# Tuning an antibody Fv against MoaD

The target is the molybdopterin synthase subunit MoaD from Glycomyces: MSTDVKIPAALASECGGARHLTVDLDEHATLADLLDAVAAAHPRLGRRLRDESGRLRRFVNVYIGDEESRRLQGLDTPLDGREIQILPSIAGG

The starting binder is an antibody Fv: VH: QVQLVQSGAEVKKPGASVKVSCKASGYTFTDYAMHWVRQAPGQGLEWMGYINPESGETKYNEKFKGKATMTSDTSASTAYMELSSLRSDDTAVYYCARVGIVNFQLETYWGQGTTVTVSS VL: DIVMTQSPSTLSASVGDRVTITCKASQSDDKLYAWYQQKPGKAPKLLISDADILASGVPSRFSGSGSGTEFTLTISSLQPDDFATYFCQQFTPDSSTFGQGTKLEIK

Co-folded model of the target and the binder:
């Protein structure tokens, strides 16, 4: 399963200036699996996305299609090939 | 269509208070935060804070803590911003703005602004 | 304390010119950056979200770029309707900050 990941401008420097990444994942992959693959390929970006306990940082929202992951199953949310968008959290949501 | 209609201009004396209203229509009022932004004459934009109408949560720019109080009435789809102990340097245009992420992009919708003039 | 420094403060240009406005943040944290146009007596209008995404209905002569702490707004061929004041804005989860503005004047 090939999953496209959109990177916000503020984090692009942590992955070589890329605004988009493509990640190949197992058909049963979760959001955590995607973020693990991203961190393996781009360790600096990975550290900006999750803390040392593996939780999404407060300053980061991850959307699976049009739904914010914390309103789903969080990092355990199964992926289905929809685009992943990483956005900074903004004041007031 | 989203529309924010603010209350009319106010002229106040130093020491008074003013409460500006922002009536929202064209969307579900509790789905998006309402922000307040100040612009003094000939000056730039200053972010004052927001209220989340669903939870009642507020955050204020440190500069305006103790000066501004943001509230909302969900039954009237209206946000309010009250300024206390007015001084001449509180003279400005005050905007409400609906701010949120829609279709993975920032969207903002602004009221027409309310001019508050503080003069003796 | 996040400071947004916008340059230049005033820019004089002619119709047809290419102009660039720069906004620098004091810190490079996971923030969202936006650009606005404001005409006298009017509320700001969103032009660009997340540094380079054009808002709906904004002419393609407007573009944004940048990453980290430095962001630019470019107007590729200045039109009469583009003489206005421009602001950048950044968001954190708890707050927001505007740049001080750039007034774009006709030469």
């Amino acid at each position: 399963m090939s999953t496209d990941v959109k990177i916000p401008a503020a984090l692009a420097s942590e992955c070589g200036g890329a605004r988009h990444l493509t990640v190949d994942l197992d058909e049963h992959a979760t959001l955590a699996d995607l973020l693990d693959a991203v961190a393996a390929a781009h360790p600096r970006l990975g550290r900006r996305l999750r803390d040392e306990s593996g939780r999404l940082r407060r300053f980061v929202n991850v959307y699976i299609g049009d739904e914010e992951s914390r309103r789903l199953q969080g990092l355990d949310t199964p992926l289905d090939g929809r685009e992943i968008q990483i956005l900074p959290s903004i004041a007031g949501g | 269509q989203v529309q924010l209609v603010q209350s009319g201009a106010e002229v106040k004396k130093p020491g008074a208070s003013v409460k500006v209203s922002c009536k929202a229509s064209g969307y579900t009022f509790t789905d998006y935060a309402m922000h307040w932004v100040r612009q003094a004459p000939g000056q730039g934009l200053e972010w004052m804070g927001y209220i989340n109408p669903e939870s009642g949560e507020t955050k204020y720019n440190e500069k305006f803590k103790g000066k501004a109080t943001m509230t909302s009435d969900t039954s009237a789809s209206t946000a309010y911003m009250e300024l206390s102990s007015l001084r001449s340097d509180d003279t400005a245009v005050y905007y409400c703005a609906r701010v949120g992420i829609v279709n993975f992009q920032l969207e903002t919708y602004w009221g027409q602004g309310t001019t508050v003039t503080v003069s003796s | 304390d996040i400071v947004m420094t916008q340059s230049p403060s005033t820019l004089s240009a002619s119709v047809g010119d290419r102009v660039t406005i720069t906004c620098k943040a004091s810190q490079s944290d996971d923030k969202l950056y936006a650009w606005y146009q404001q005409k006298p007596g009017k509320a700001p209008k969103l032009l660009i979200s997340d540094a380079d995404i054009l808002a709906s209905g904004v002419p393609s002569r407007f573009s944004g770029s940048g990453s980290g702490t430095e962001f630019t707004l470019t107007i590729s061929s200045l039109q009469p309707d583009d003489f206005a004041t421009y602001f950048c804005q950044q968001f954190t989860p708890d707050s927001s900050t505007f740049g001080q503005g750039t007034k774009l004047e006709i030469k």

All structures and outcomes here are computational predictions, and none comes from an experiment. Binder residues are labelled HC (heavy chain) or LC (light chain), and numbering runs sequentially along each chain instead of following an antibody scheme.

The site centres on the target's C-terminal tail. HC Ile101, LC Leu32 and LC Phe91 surround target Ile90, while HC His35 and LC Thr92 hydrogen-bond to the backbone of target Ala91. HC Phe104 rests on a patch around target Tyr63 and Gln85, and LC aspartates form salt bridges with target Arg19, Arg48 and Arg58.

## 1. LC K31F and T92N

With LC K31F in CDR-L1 and LC T92N in CDR-L3, the design ranks higher and becomes the current lead. LC Lys31 grazes target Ala10 and Pro88, and the phenylalanine grazes only Ala10. LC residue 92 keeps its backbone hydrogen bond to target Ala91. An uncharged ring may suit the nonpolar Ala10 better than lysine does, but the contacts change little, and this step cannot separate the two substitutions.

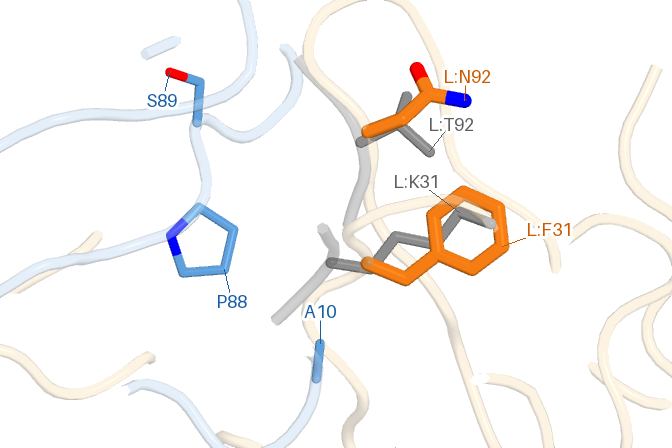
LC T92N and K31F are shown near target Ala10, Pro88 and Ser89, with old side chains gray, new ones orange and target residues blue. Only one of the repeated predictions is pictured each time, with dashes for its possible hydrogen bonds; the description keeps to bonds found in a majority of the models.

## 2. LC P93E

Predicted affinity falls with LC P93E. In the current lead, this CDR-L3 proline lies against target Arg58 and Ser89. A glutamate might seem a natural partner for the arginine, but the variant cannot be placed reliably on the target, so contacts do not explain the loss.

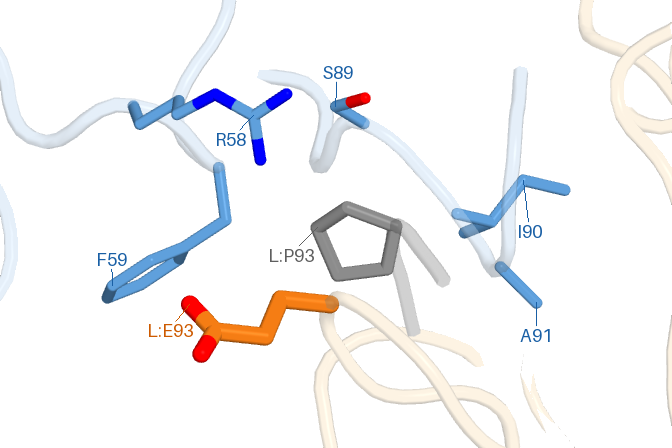
LC P93E is shown with target Arg58, Phe59 and Ser89 to Ala91.

## 3. LC P93N

LC P93N ranks far lower than the current lead, and its binding geometry is uncertain. A neutral amide also fares poorly beside target Arg58 and Ser89, so charge alone is an unlikely cause. Proline restricts the backbone, which may help the loop in this particular sequence background.

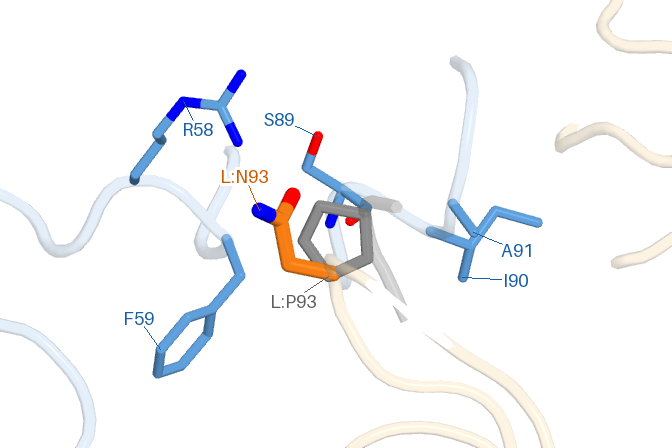
LC P93N appears beside target Arg58, Phe59 and Ser89 to Ala91.

## 4. LC S28W and D50I

Together, LC S28W and D50I are predicted to be severely damaging. LC Ser28 has no consistent target contact, whereas LC Asp50 in CDR-L2 forms a salt bridge with target Arg19. Isoleucine cannot supply that charge, a plausible cause of the drop. Without a dependable model of the complex, however, the bulky tryptophan may share the blame.

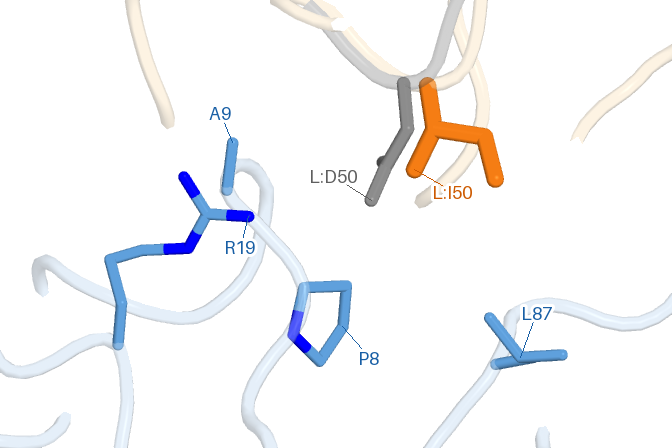
LC D50I is drawn with target Pro8, Ala9, Arg19 and Leu87.

## 5. LC D52T and F91Y

Combining LC D52T with F91Y is expected to reduce affinity. LC Asp52 provides another salt bridge to target Arg19, and LC Phe91 presses against target Ile90. Threonine removes the charge, while tyrosine brings a hydroxyl to a hydrophobic contact. Either could be costly, and the variant's placement is too uncertain to say which.

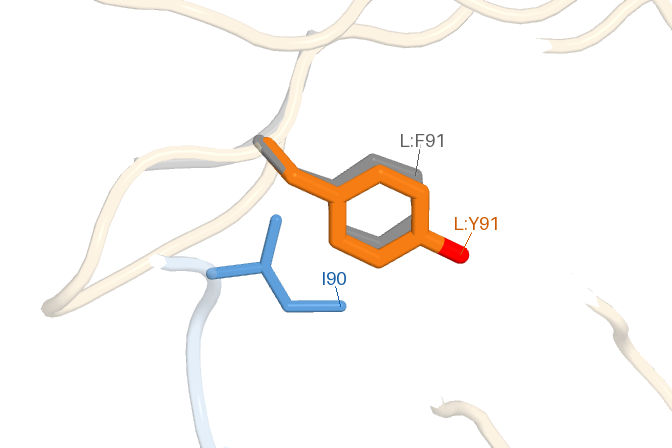
LC F91Y is shown next to target Ile90.

## 6. HC F104M

HC F104M, in CDR-H3, is predicted to be tolerated, ranking about level with the current lead. The phenylalanine contacts target Tyr63, Gln85 and Leu87, and methionine keeps the last two. A flexible nonpolar chain apparently can stand in for the ring. With no clear gain, the current lead is unchanged.

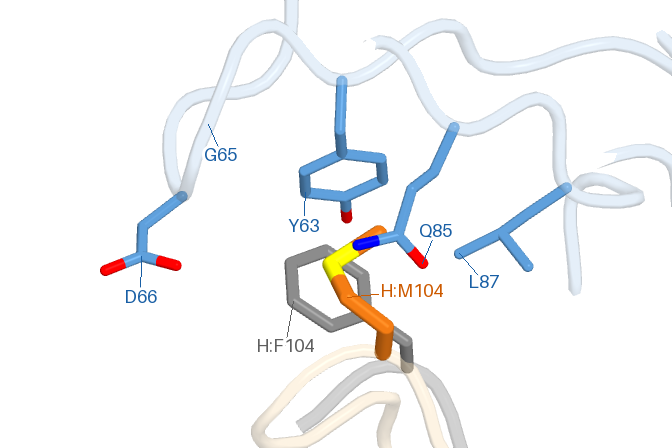
HC F104M is shown with target Tyr63, Gly65, Asp66, Gln85 and Leu87.

## 7. HC A33Q and I101L

Predicted affinity falls sharply when HC A33Q and I101L come together. HC Ala33 in CDR-H1 sits against target Gly92, where glutamine may lack room. HC Ile101 in CDR-H3 meets target Ile90, and leucine, though equally greasy, branches differently. No reliable complex emerges, so both explanations remain conjecture.

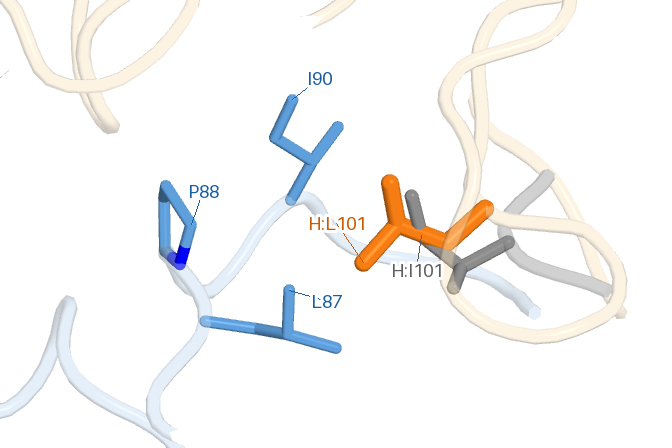
HC I101L appears with target Leu87, Pro88 and Ile90.

## 8. HC I101E

On its own, HC I101E ranks far lower. It replaces a hydrophobic partner of target Ile90 with a carboxylate, which is costly to shield from water. The modelling does not settle on a bound arrangement, but the result suggests that this position needs a well-fitting nonpolar side chain.

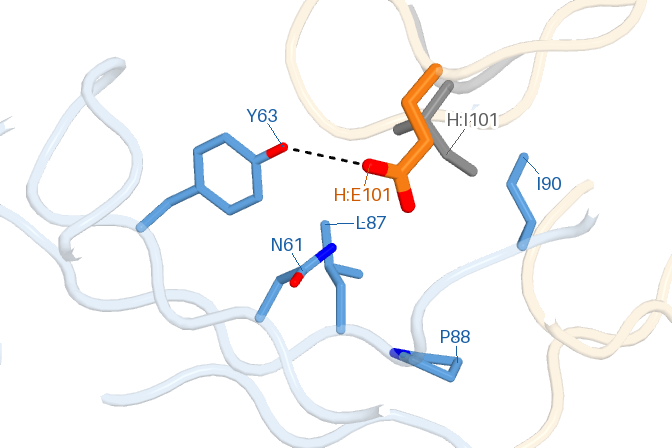
HC I101E is drawn among target Asn61, Tyr63, Leu87, Pro88 and Ile90.

## 9. HC F104M and LC Y33L

Pairing HC F104M with LC Y33L is predicted to be advantageous, and both enter the current lead. The methionine retains the phenylalanine's contacts with target Tyr63, Gln85 and Leu87 and adds Asp66. Elsewhere, LC Asn92 gains contact with target Phe59.

HC F104M alone makes little difference in step 6, so the gain appears to need LC Y33L, by itself or in concert with the methionine. Neither tyrosine nor leucine at this CDR-L1 position steadily touches the target, which suggests an indirect effect, perhaps on how neighbouring loops sit.

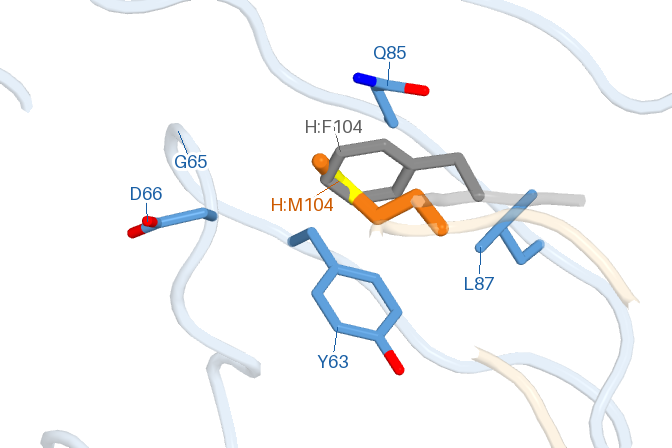
HC F104M is seen beside target Tyr63, Gly65, Asp66, Gln85 and Leu87.

## 10. LC N92T

The reversion LC N92T leaves predicted affinity about the same, and the current lead keeps asparagine. Threonine loses the contact with target Phe59 but preserves the backbone hydrogen bond to Ala91, which either side chain allows. New contacts from LC Asp30 to target Leu11 and from LC Phe31 to target Ala10 may compensate.

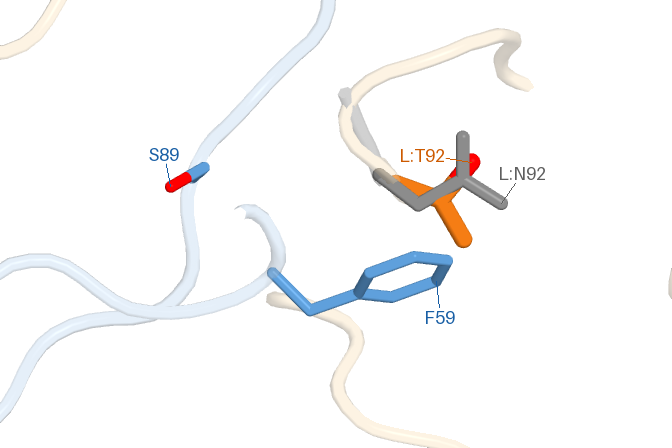
LC N92T is shown with target Phe59 and Ser89.

## 11. LC D50V

LC D50V is expected to reduce affinity greatly. The aspartate touches target Pro8, hydrogen-bonds to the backbone of Ala9 and pairs with Arg19. Valine's side chain can make neither polar interaction, and the variant has no trustworthy placement. This single substitution supports the idea that losing LC Asp50 contributes to the drop in step 4.

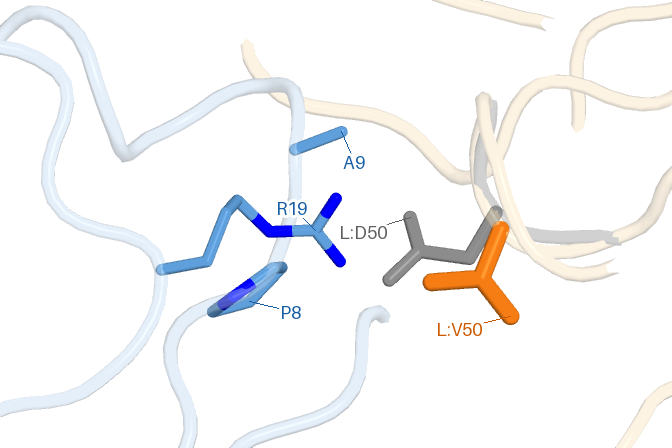
LC D50V is laid onto the earlier design's pose, near target Pro8, Ala9 and Arg19.

## 12. LC D29F and D52L

The variant carrying LC D29F and D52L ranks far lower. LC Asp29 only brushes target Ala10, Arg48 and Phe59, while LC Asp52 pairs with target Arg19. Neither replacement holds a steady contact.

LC Asp50 also loses its hydrogen bond to target Ala9, HC Met104 leaves target Asp66, and LC Asn92 leaves target Phe59, although LC Pro93 gains a backbone hydrogen bond with target Ala91. As in step 5, the missing salt bridge is a reasonable suspect, but its effect is not isolated.

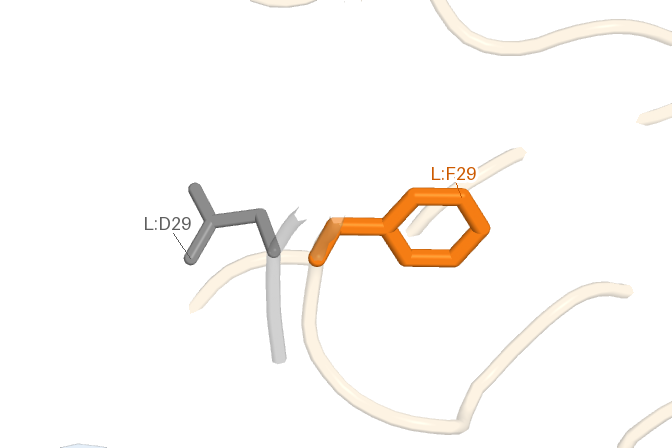
LC D29F is shown with the old binder laid onto the new pose and no target residue close enough to draw.

## 13. HC Y50S and LC F31S

With HC Y50S and LC F31S, predicted affinity falls. HC Tyr50 in CDR-H2 covers target Ala91 and Gly92, which the small serine scarcely reaches. LC residue 31 stays in faint contact with target Ala10 and Pro88.

CDR-H3 contacts shift too. HC Ile101 trades target Ile90 for Tyr63 and Leu87, and HC Met104 loses target Asp66 and Leu87 while gaining a backbone hydrogen bond to Gln85. A looser hold on the tail could explain the loss, though either substitution may contribute.

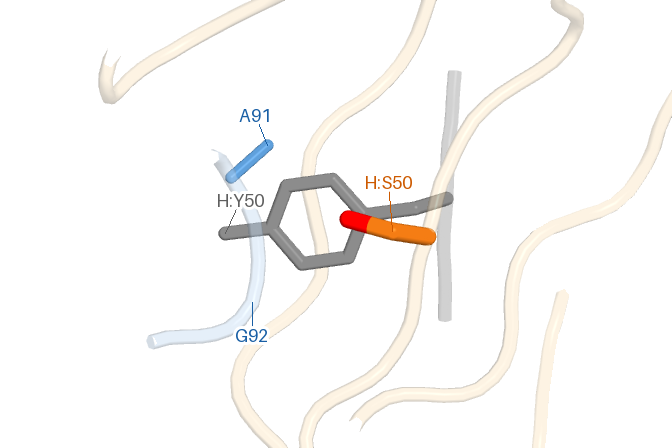
HC Y50S is drawn beside target Ala91 and Gly92.

## 14. LC P93E

Applied to the current lead, LC P93E is expected to enhance affinity and is carried forward. Glutamate keeps the proline's contacts with target Phe59 and Ser89 and adds backbone-to-backbone hydrogen bonds with Ser89 and Ala91. Unlike proline, it has a backbone NH to donate, which may help it align with the tail.

HC Met104 also gains contact with target Gly65, LC Phe31 settles against target Ala10, and LC Asp50 adds a backbone hydrogen bond to target Arg19. In exchange, LC Asp30 and Asn92 lose target Phe59, and LC Asp94 loses its salt bridge to target Arg58.

The same substitution ranks lower in step 2. The backgrounds differ only by HC F104M and LC Y33L, so one or both apparently change what this loop can accept.

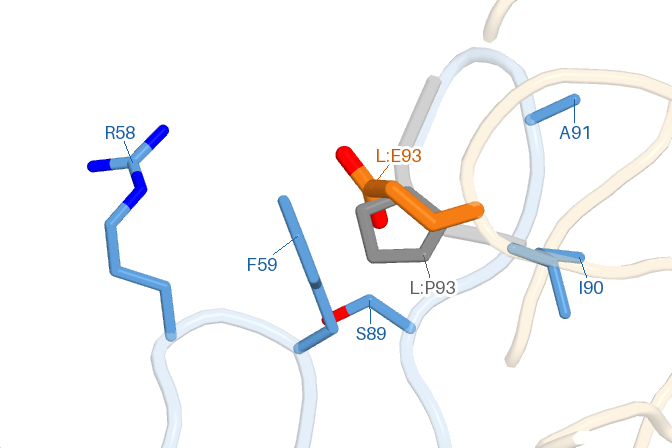
LC P93E appears with target Arg58, Phe59 and Ser89 to Ala91.

## 15. LC A51Q and F91L

LC A51Q with F91L is predicted to be highly damaging. LC Ala51 lies between the two CDR-L2 aspartates and lightly touches target Ala9 and Arg19, so glutamine might crowd that network. Leucine in place of LC Phe91 offers target Ile90 a smaller, differently shaped surface. The modelled complex is too uncertain to distinguish these possibilities.

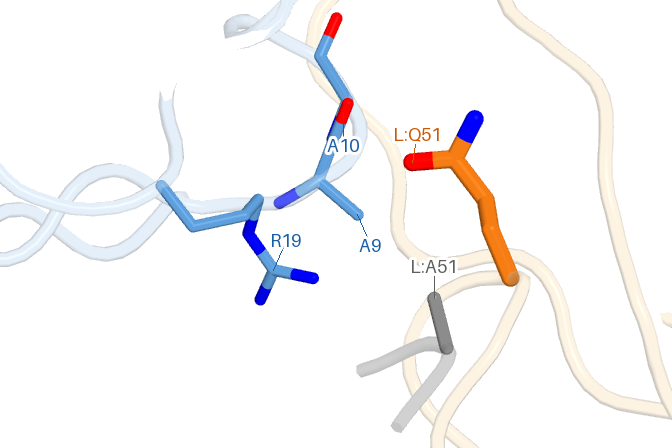
LC A51Q is shown near target Ala9, Ala10 and Arg19.

## 16. LC E93N

With LC E93N, predicted affinity rises, and the variant becomes the current lead. Asparagine keeps the contacts with target Phe59 and Ser89 and the backbone hydrogen bond to Ser89. The bond to target Ala91 goes, as does HC His35's packing against that residue, so the contacts do not explain the gain. Asparagine here ranks far lower in step 3, which again points to the importance of background.

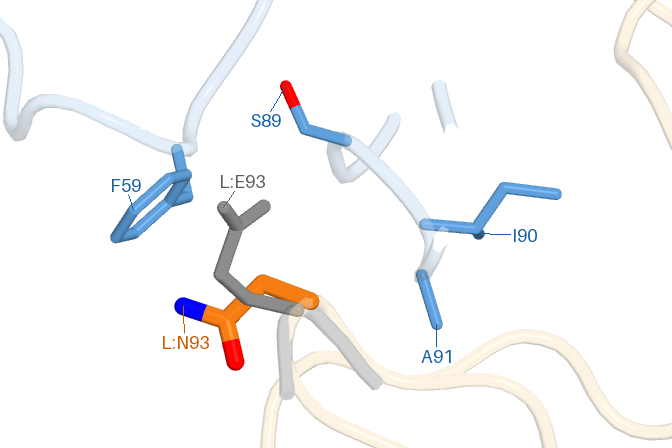
LC E93N is drawn with target Phe59, Ser89, Ile90 and Ala91.

## The resulting design

The best design comes from step 16 and carries HC F104M with LC K31F, Y33L, T92N and P93N. It ranks far higher than the start, and its interface is predicted with confidence. In this model, LC Ser28 hydrogen-bonds to target Arg48, and the framework joins in, with LC Ser67 against target Ala12 and LC Gly68 and Phe71 engaging target Ala9.

Its sequence is: VH: QVQLVQSGAEVKKPGASVKVSCKASGYTFTDYAMHWVRQAPGQGLEWMGYINPESGETKYNEKFKGKATMTSDTSASTAYMELSSLRSDDTAVYYCARVGIVNMQLETYWGQGTTVTVSS VL: DIVMTQSPSTLSASVGDRVTITCKASQSDDFLLAWYQQKPGKAPKLLISDADILASGVPSRFSGSGSGTEFTLTISSLQPDDFATYFCQQFNNDSSTFGQGTKLEIK

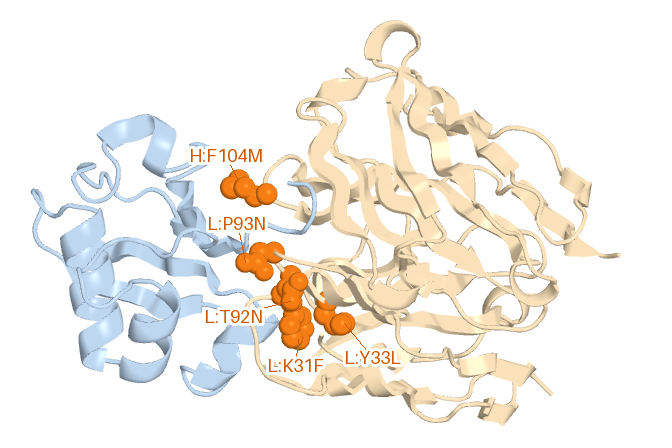
The whole final complex is shown with the target pale blue, the binder pale orange and side chains that differ from the start as orange spheres.

## What this target wants from a binder

The predictions favor a snug hold on the target's tail: nonpolar HC Ile101, LC Leu32 and LC Phe91 around Ile90, small HC Ala33 and aromatic HC Tyr50 beside Gly92, and hydrogen bonds from HC His35 and LC residue 92 to the Ala91 backbone. They also favor aspartates at LC 50 and 52, facing target Arg19. The evidence is most direct for HC Ile101 and LC Asp50, where single substitutions cause large predicted losses.

There is more freedom at HC 104, which accepts phenylalanine or methionine, and at LC 92, which accepts threonine or asparagine. At LC 93, asparagine ranks highest of the residues tried once HC Met104 and LC Leu33 are present, while proline does without them. The models argue against putting charge beside target Ile90 or replacing the acids at target Arg19 with hydrophobic residues and, more tentatively, against enlarging the alanines at HC 33 and LC 51 or shrinking the aromatic side chains that line the tail.